The target is a bacterial DUF5619 domain-containing protein.

Target sequence: MKEIFVTVDGMALDFDTARDIARTLALKMNPHTDEMAWFNRRANQFSPSGIMCRFGDTPGWEQYGKTHGGQRKISVNSGEYVFIFT

Starting nanobody, numbered sequentially rather than by an antibody scheme: QVQLQESGGGLVQAGGSLTLSCAVSGLTFSTYSYGWFRQAPGKEREFVAAILADGDSTYYTDSVKGRFTISRDNAKNTVFLQMNSLKPEDTAVYYCAAFESGRIQVISDNLPDAYWGQGTQVTVSS

A model of the two together, with the target as the first chain:
């Protein structure tokens, strides 16, 4: 997967805003993109949940993204929010 | 007017170390952000590491985490890349880049409007 880092300074950032930023970037790169996985570090939540397997040090949600057509990993604010898109 | 000049490349055996330097002139060094990128033969240029103007925020591609360290010296107007535990797949031309970072900054393989150096060759023999 290609890695993209986004930093946002000067505003309070929540999950929904981080997701909108990441989705906008992903759509510019692939107009047919789908969101395959995400991680919210602050809330300790991720998707897909409950069906994920770990492979070594790779979290299950990240491995799911890699194996289901994920092309781009967008990390917002040093990995506070992470999104995997096609 | 703006110049970025890389140095420190060369031939090194796998497991070895190199330090790259990027001497910067023609801009206000401390207000810019800097990155290292690399391009192997037949491949696209890829992001390696970045250090933002705040001086504390650093970013690394996964393949170099724990092996490479980016740093800067504002007194010398110089950016460094310390490369340890080098592998044959690290063989590439390494480029220094300077860019202005905003309140929203995207860091990826492509940095439009960046200033670029001419590159320094790093060759890691197996």
């Amino acid at each position: 997967m290609k890695e993209i880092f986004v930093t946002v300074d000067g505003m309070a950032l929540d999950f929904d805003t981080a997701r909108d930023i990441a989705r906008t970037l992903a759509l510019k790169m692939n107009p047919h993109t789908d969101e395959m996985a995400w991680f919210n570090r602050r809330a300790n939540q991720f998707s897909p949940s409950g069906i994920m397997c770990r492979f070594g040090d790779t979290p299950g949600w990240e491995q799911y993204g890699k194996t289901h057509g994920g092309q781009r990993k967008i990390s917002v604010n040093s990995g506070e929010y992470v999104f995997i898109f096609t | 007017q703006v110049q970025l000049q890389e140095s420190g490349g060369g031939l090194v055996q796998a497991g070895g170390s190199l330090t790259l330097s990027c001497a910067v002139s023609g801009l206000t060094f401390s207000t810019y952000s800097y990155g290292w990128f690399r391009q192997a033969p037949g491949k696209e240029r890829e992001f390696v590491a970045a250090i933002l103007a705040d001086g504390d925020s650093t970013y690394y591609t996964d393949s170099v985490k724990g092996r490479f360290t980016i740093s800067r010296d504002n007194a010398k107007n110089t950016v460094f890349l310390q490369m340890n535990s080098l592998k044959p797949e690290d063989t590439a031309v390494y480029y220094c880049a300077a860019f202005e970072s905003g309140r929203i900054q995207v860091i990826s393989d492509n940095l439009p409007d960046a200033y670029w150096g001419q590159g320094t060759q790093v060759t890691v023999s197996s």

Every structure and binding outcome here comes from computation, not experiment.

## Candidate 1: Y59H+V106L

In the starting binder, our first incumbent, Y59 in CDR2 rests against target F5 and T7, and V106 in CDR3 against target L25. Should Y59H+V106L be made, recognition of the target is predicted to deteriorate sharply. No reliable binding geometry emerges, so neither replacement can be singled out, and both are dropped.

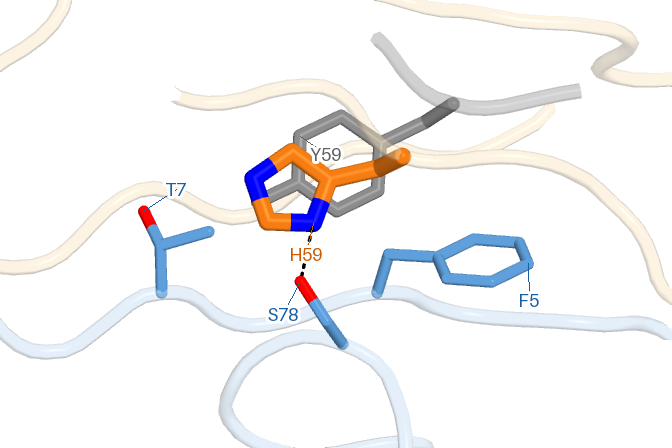
Y59H near target F5, T7 and S78, with the old side chain gray, the new one orange and target residues blue. Only one of the repeated predictions is pictured each time, with dashes for its possible hydrogen bonds; some don't hold up in repeat predictions, and the text doesn't count them.

## Candidate 2: Y59F+V106P

The same binder positions change, facing target F5, T7 and L25. The predicted summary for Y59F+V106P is a large setback. The binder cannot be placed with confidence. Phenylalanine lacks tyrosine's hydroxyl and proline constrains the backbone, and either could be responsible.

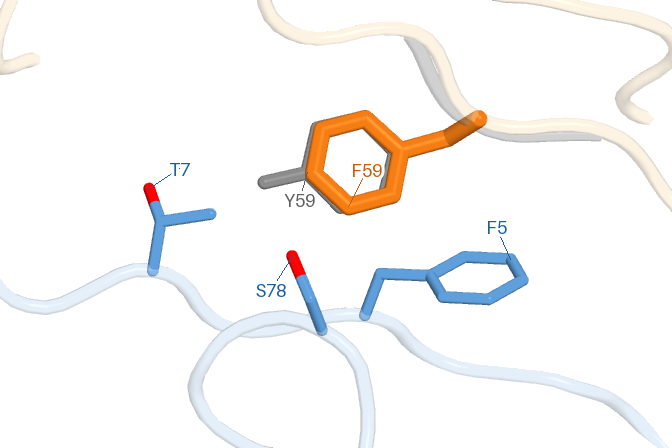
Y59F, overlaid on the incumbent's pose, near target F5, T7 and S78.

## Candidate 3: I107F+S108N

In CDR3, I107 forms a backbone-to-backbone hydrogen bond with target F5, while S108 lies against target I4. The I107F+S108N form is predicted to perform on a par with the incumbent, which stays.

F107 keeps the bond and adds packing with target F5 and T7, but N108 only grazes target K2, E3 and I4. Binder L52 and S57 gain contacts with target D9, though binder D54 brings a like charge near it. Binder Y59 loses target F5, and binder T61 and D62 lose hydrogen bonds to target E3. Gains and losses plausibly cancel.

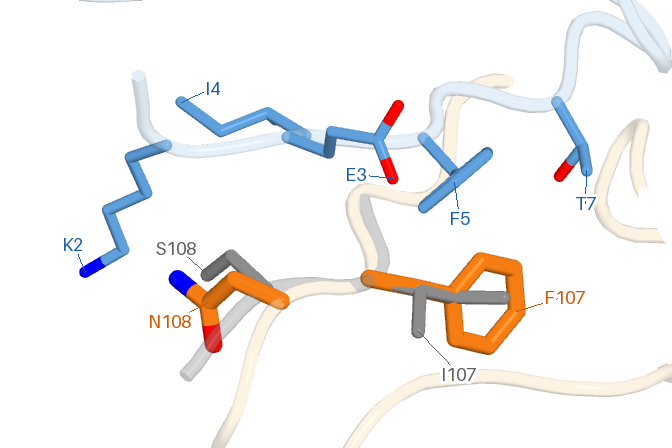
I107F+S108N beside target K2, E3, I4, F5 and T7.

## Candidate 4: Q105Y+D109W

Binder Q105 pairs its backbone with target T7, and D109, also in CDR3, forms a salt bridge with target K2. Should Q105Y+D109W be made, modelled recognition will deteriorate greatly. No dependable complex results. Tryptophan cannot supply the bridge's negative charge, though the bulk of either new ring may also matter.

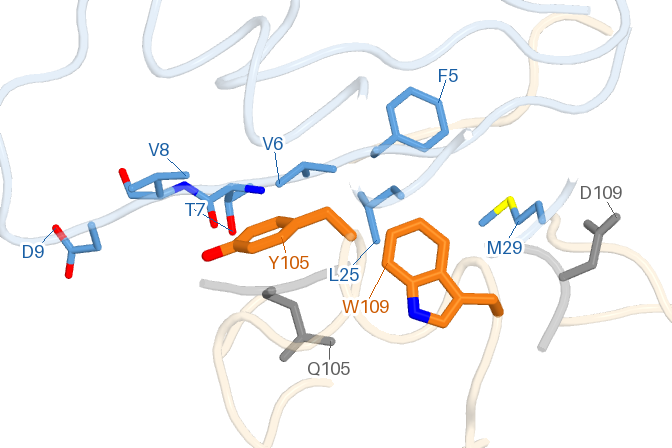
Q105Y+D109W, overlaid on the incumbent's pose, near target F5 through D9, L25 and M29.

## Candidate 5: L52E+I104Y

L52 in CDR2 only brushes target T7, whereas I104 in CDR3 sits against target V8. The L52E+I104Y form is predicted to perform far worse than the incumbent. Its placement is uncertain. Tyrosine may crowd target V8, or glutamate may be repelled by target D9.

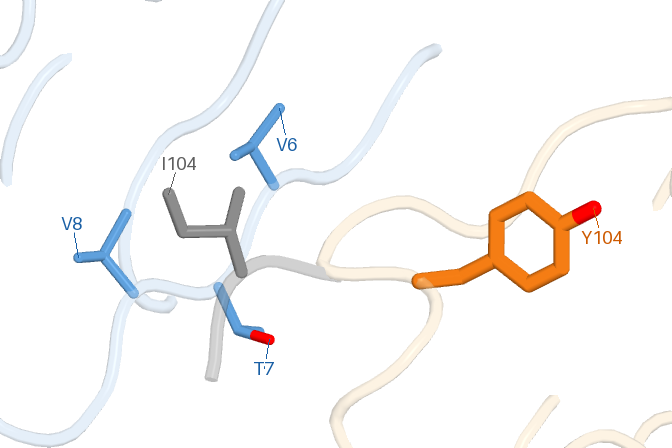
I104Y, overlaid on the incumbent's pose, near target V6, T7 and V8.

## Candidate 6: I104V+S108H

Binder I104 and S108 contact target V8 and I4, respectively. In summary, I104V+S108H is a large predicted setback. There are no trustworthy new contacts to inspect. Valine removes just one carbon while histidine adds a whole ring, making crowding at 108 a reasonable but unproven guess.

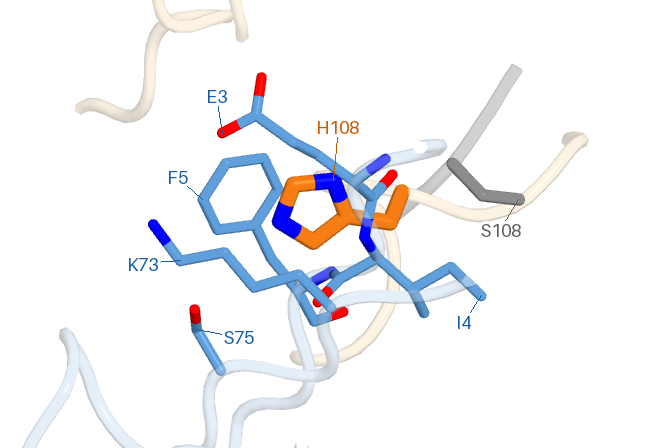
S108H, overlaid on the incumbent's pose, near target E3, I4, F5, K73 and S75.

## Candidate 7: I104K+I107P

Binder I104 meets target V8, and binder I107 bonds to the backbone of target F5. With I104K+I107P, recognition is expected to deteriorate severely. No convincing arrangement appears. Both replacements are suspect: lysine brings charge to a nonpolar contact, and proline lacks the amide hydrogen used in backbone pairing.

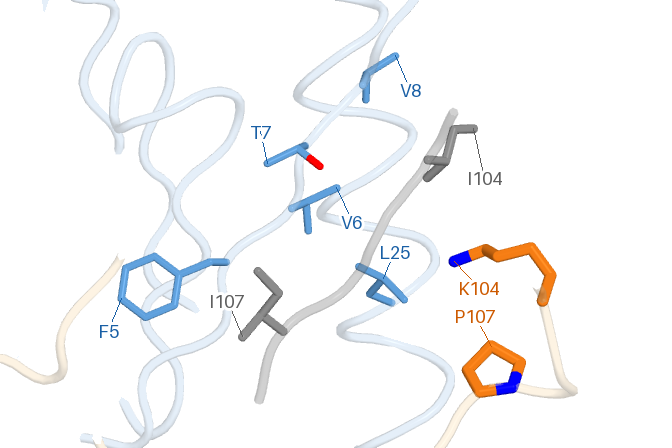
I104K+I107P, overlaid on the incumbent's pose, near target F5 through V8 and L25.

## Candidate 8: Q105T+S108A

Binder Q105 pairs with the backbone of target T7, and binder S108 touches target I4. The computed summary for Q105T+S108A is a neutral change, so the incumbent stays. T105 and A108 preserve both contacts, suggesting that neither glutamine's long side chain nor serine's hydroxyl is essential.

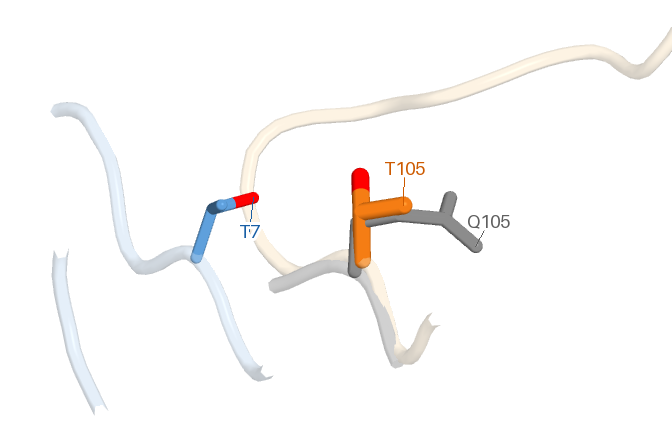
Q105T beside target T7.

## Candidate 9: R103H+I107D

In CDR3, R103 and I107 make main-chain hydrogen bonds with target D9 and F5, respectively. The R103H+I107D form performs far worse than the incumbent in the prediction. Its binding geometry is unresolved. Aspartate may be costly beside the ring of target F5, and losing arginine may reduce attraction to acidic target D9.

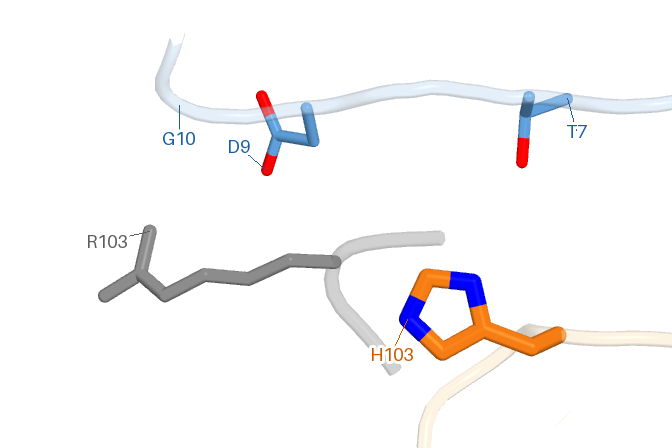
R103H, overlaid on the incumbent's pose, near target T7, D9 and G10.

## Candidate 10: Y59F+D109I

Binder Y59 leans on target F5 and T7, while binder D109 pairs with the charge of target K2. Should Y59F+D109I be made, predicted recognition will fall steeply. No reliable contacts can be assigned. Losing the salt bridge is a plausible cause, as in candidate 4, but Y59F also appears in candidate 2 and may contribute.

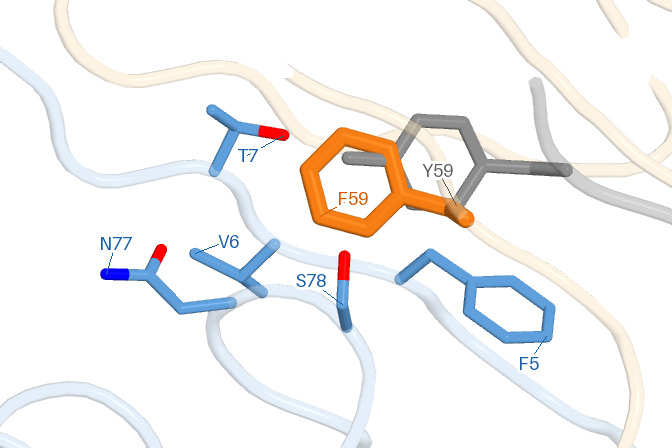
Y59F near target F5, V6, T7, N77 and S78.

## Candidate 11: Y59M+S108H

Here the binder gives up the ring against target F5 and T7 and the small serine against target I4. Y59M+S108H amounts to a predicted setback. The complex is again uncertain, so contacts cannot explain why the loss is milder than in candidate 6, which shares S108H.

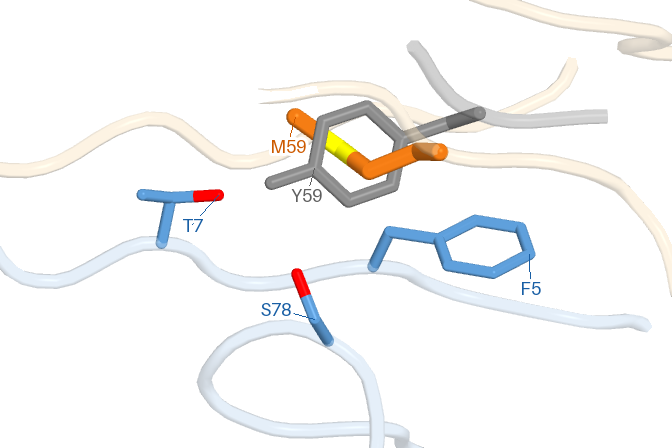
Y59M near target F5, T7 and S78.

## Candidate 12: I104V+V106I

Binder I104 and V106 make nonpolar contacts with target V8 and L25. The I104V+V106I form is expected to perform on a par with the incumbent and is not carried forward. Both contacts survive, and binder I107 now also nestles against target F5. Similar branched side chains seem acceptable here. This points toward S108H in candidate 6, although V106I could be compensating for I104V.

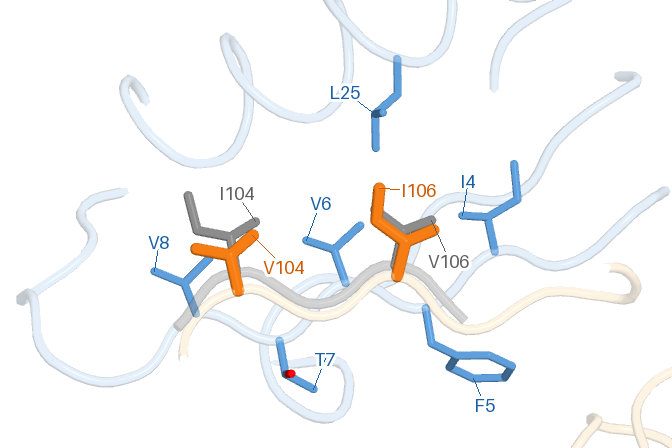
I104V+V106I beside target I4 through V8 and L25.

## Candidate 13: V106M+I107W

Binder V106 touches target L25, next to the backbone bond between binder I107 and target F5. Should V106M+I107W be made, computed recognition will deteriorate greatly. The binder finds no well-defined position. Enlarging adjacent side chains may obstruct backbone pairing, although candidate 3 accommodates a smaller ring at 107.

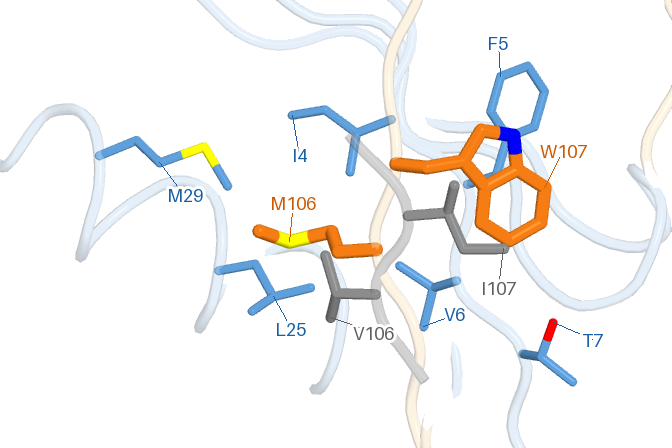
V106M+I107W near target I4 through T7, L25 and M29.

## Candidate 14: I104Y+I107M

The binder isoleucines that contact target V8 and bond to target F5 change together. The predicted summary for I104Y+I107M is a major setback. No credible complex is obtained. Sharing I104Y with candidate 5 suggests that tyrosine fits poorly there, but it is never tested alone.

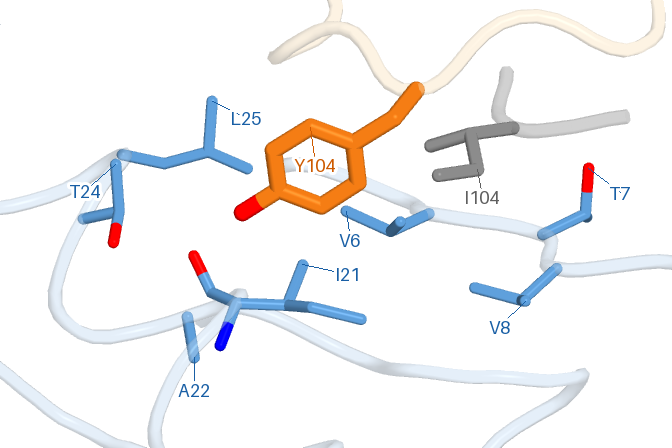
I104Y, overlaid on the incumbent's pose, near target residues including V6, V8, I21 and L25.

## Candidate 15: Q105T+N110D

Binder Q105 bonds to the backbone of target T7, while N110 in CDR3 has no lasting target contact. The Q105T+N110D form is predicted to perform better than the incumbent and takes its place.

T105 keeps the bond, and D110 still has no steady partner on the target, so contacts do not explain the gain. Threonine favors extended backbones, but its neutral showing with S108A hints that N110D, or the combination, matters.

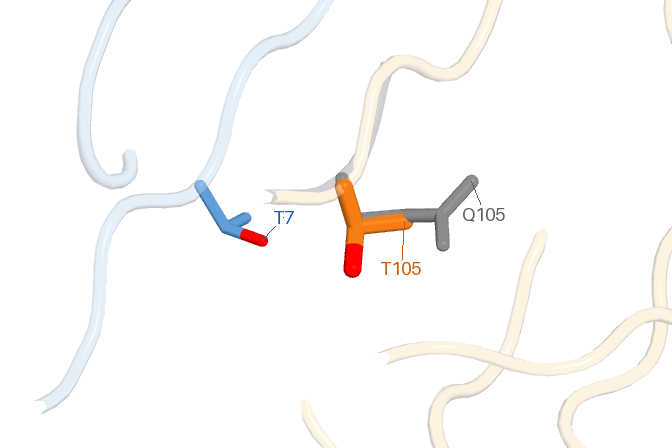
Q105T beside target T7.

## Candidate 16: S33N+L111I

In the new incumbent, neither S33 in CDR1 nor L111 in CDR3 consistently touches the target. Should S33N+L111I be added, recognition is predicted to improve, so both replacements are kept.

Neither new residue makes steady target contact. Elsewhere, binder I107 gains packing against target F5, and framework D62 loses its salt bridge to target K73. An indirect effect on loop shape is possible, but the added packing also occurs in neutral candidate 12 and is an incomplete explanation.

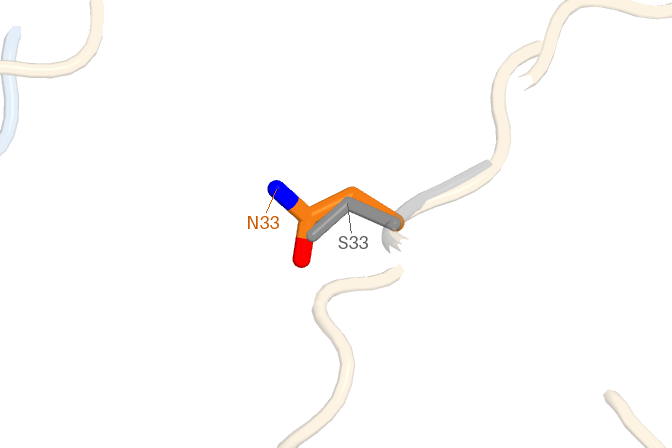
S33N, with no target residue close enough to be drawn.

## What the predictions favor

The best design is candidate 16, carrying S33N+Q105T+N110D+L111I. Its predicted binding is far better than the starting design's, with moderate confidence in the modelled interface.

Final sequence: QVQLQESGGGLVQAGGSLTLSCAVSGLTFSTYNYGWFRQAPGKEREFVAAILADGDSTYYTDSVKGRFTISRDNAKNTVFLQMNSLKPEDTAVYYCAAFESGRITVISDDIPDAYWGQGTQVTVSS

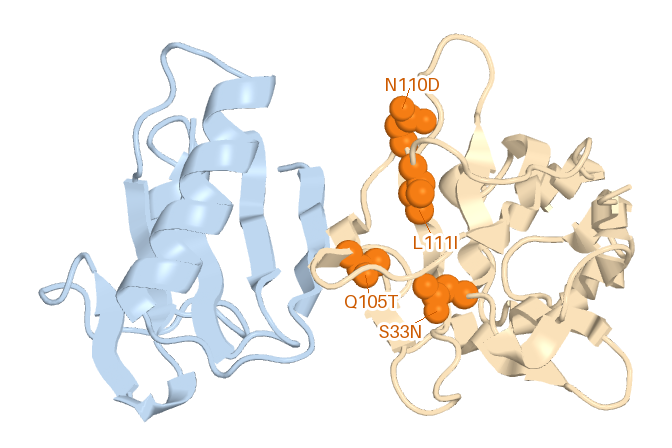
The final complex, with the target pale blue, the binder pale orange and side chains that differ from the start as orange spheres.

The predictions favor a CDR3 that runs alongside a target strand, with binder R103, T105 and I107 bonding backbone to backbone with target D9, T7 and F5. Branched nonpolar residues, isoleucine or valine, suit binder positions 104 and 106 against target V8 and L25. Binder position 105 accepts threonine or glutamine, 107 isoleucine or phenylalanine, and 108 packs best against target I4 as serine or alanine.

Around this core, the favored binder keeps aromatic F47 and Y59 against target F5, acidic D109 opposite target K2, and D62 hydrogen-bonded to target E3 despite their like charges.

Replacements to avoid are proline within the paired stretch, bulky or charged residues at 104, aspartate or tryptophan at 107, histidine at 108, and loss of Y59 or D109. Each warning is an inference from paired replacements. Both predicted gains preserve the CDR3 contacts and include changes at positions with no steady target contact, which makes such positions worth exploring.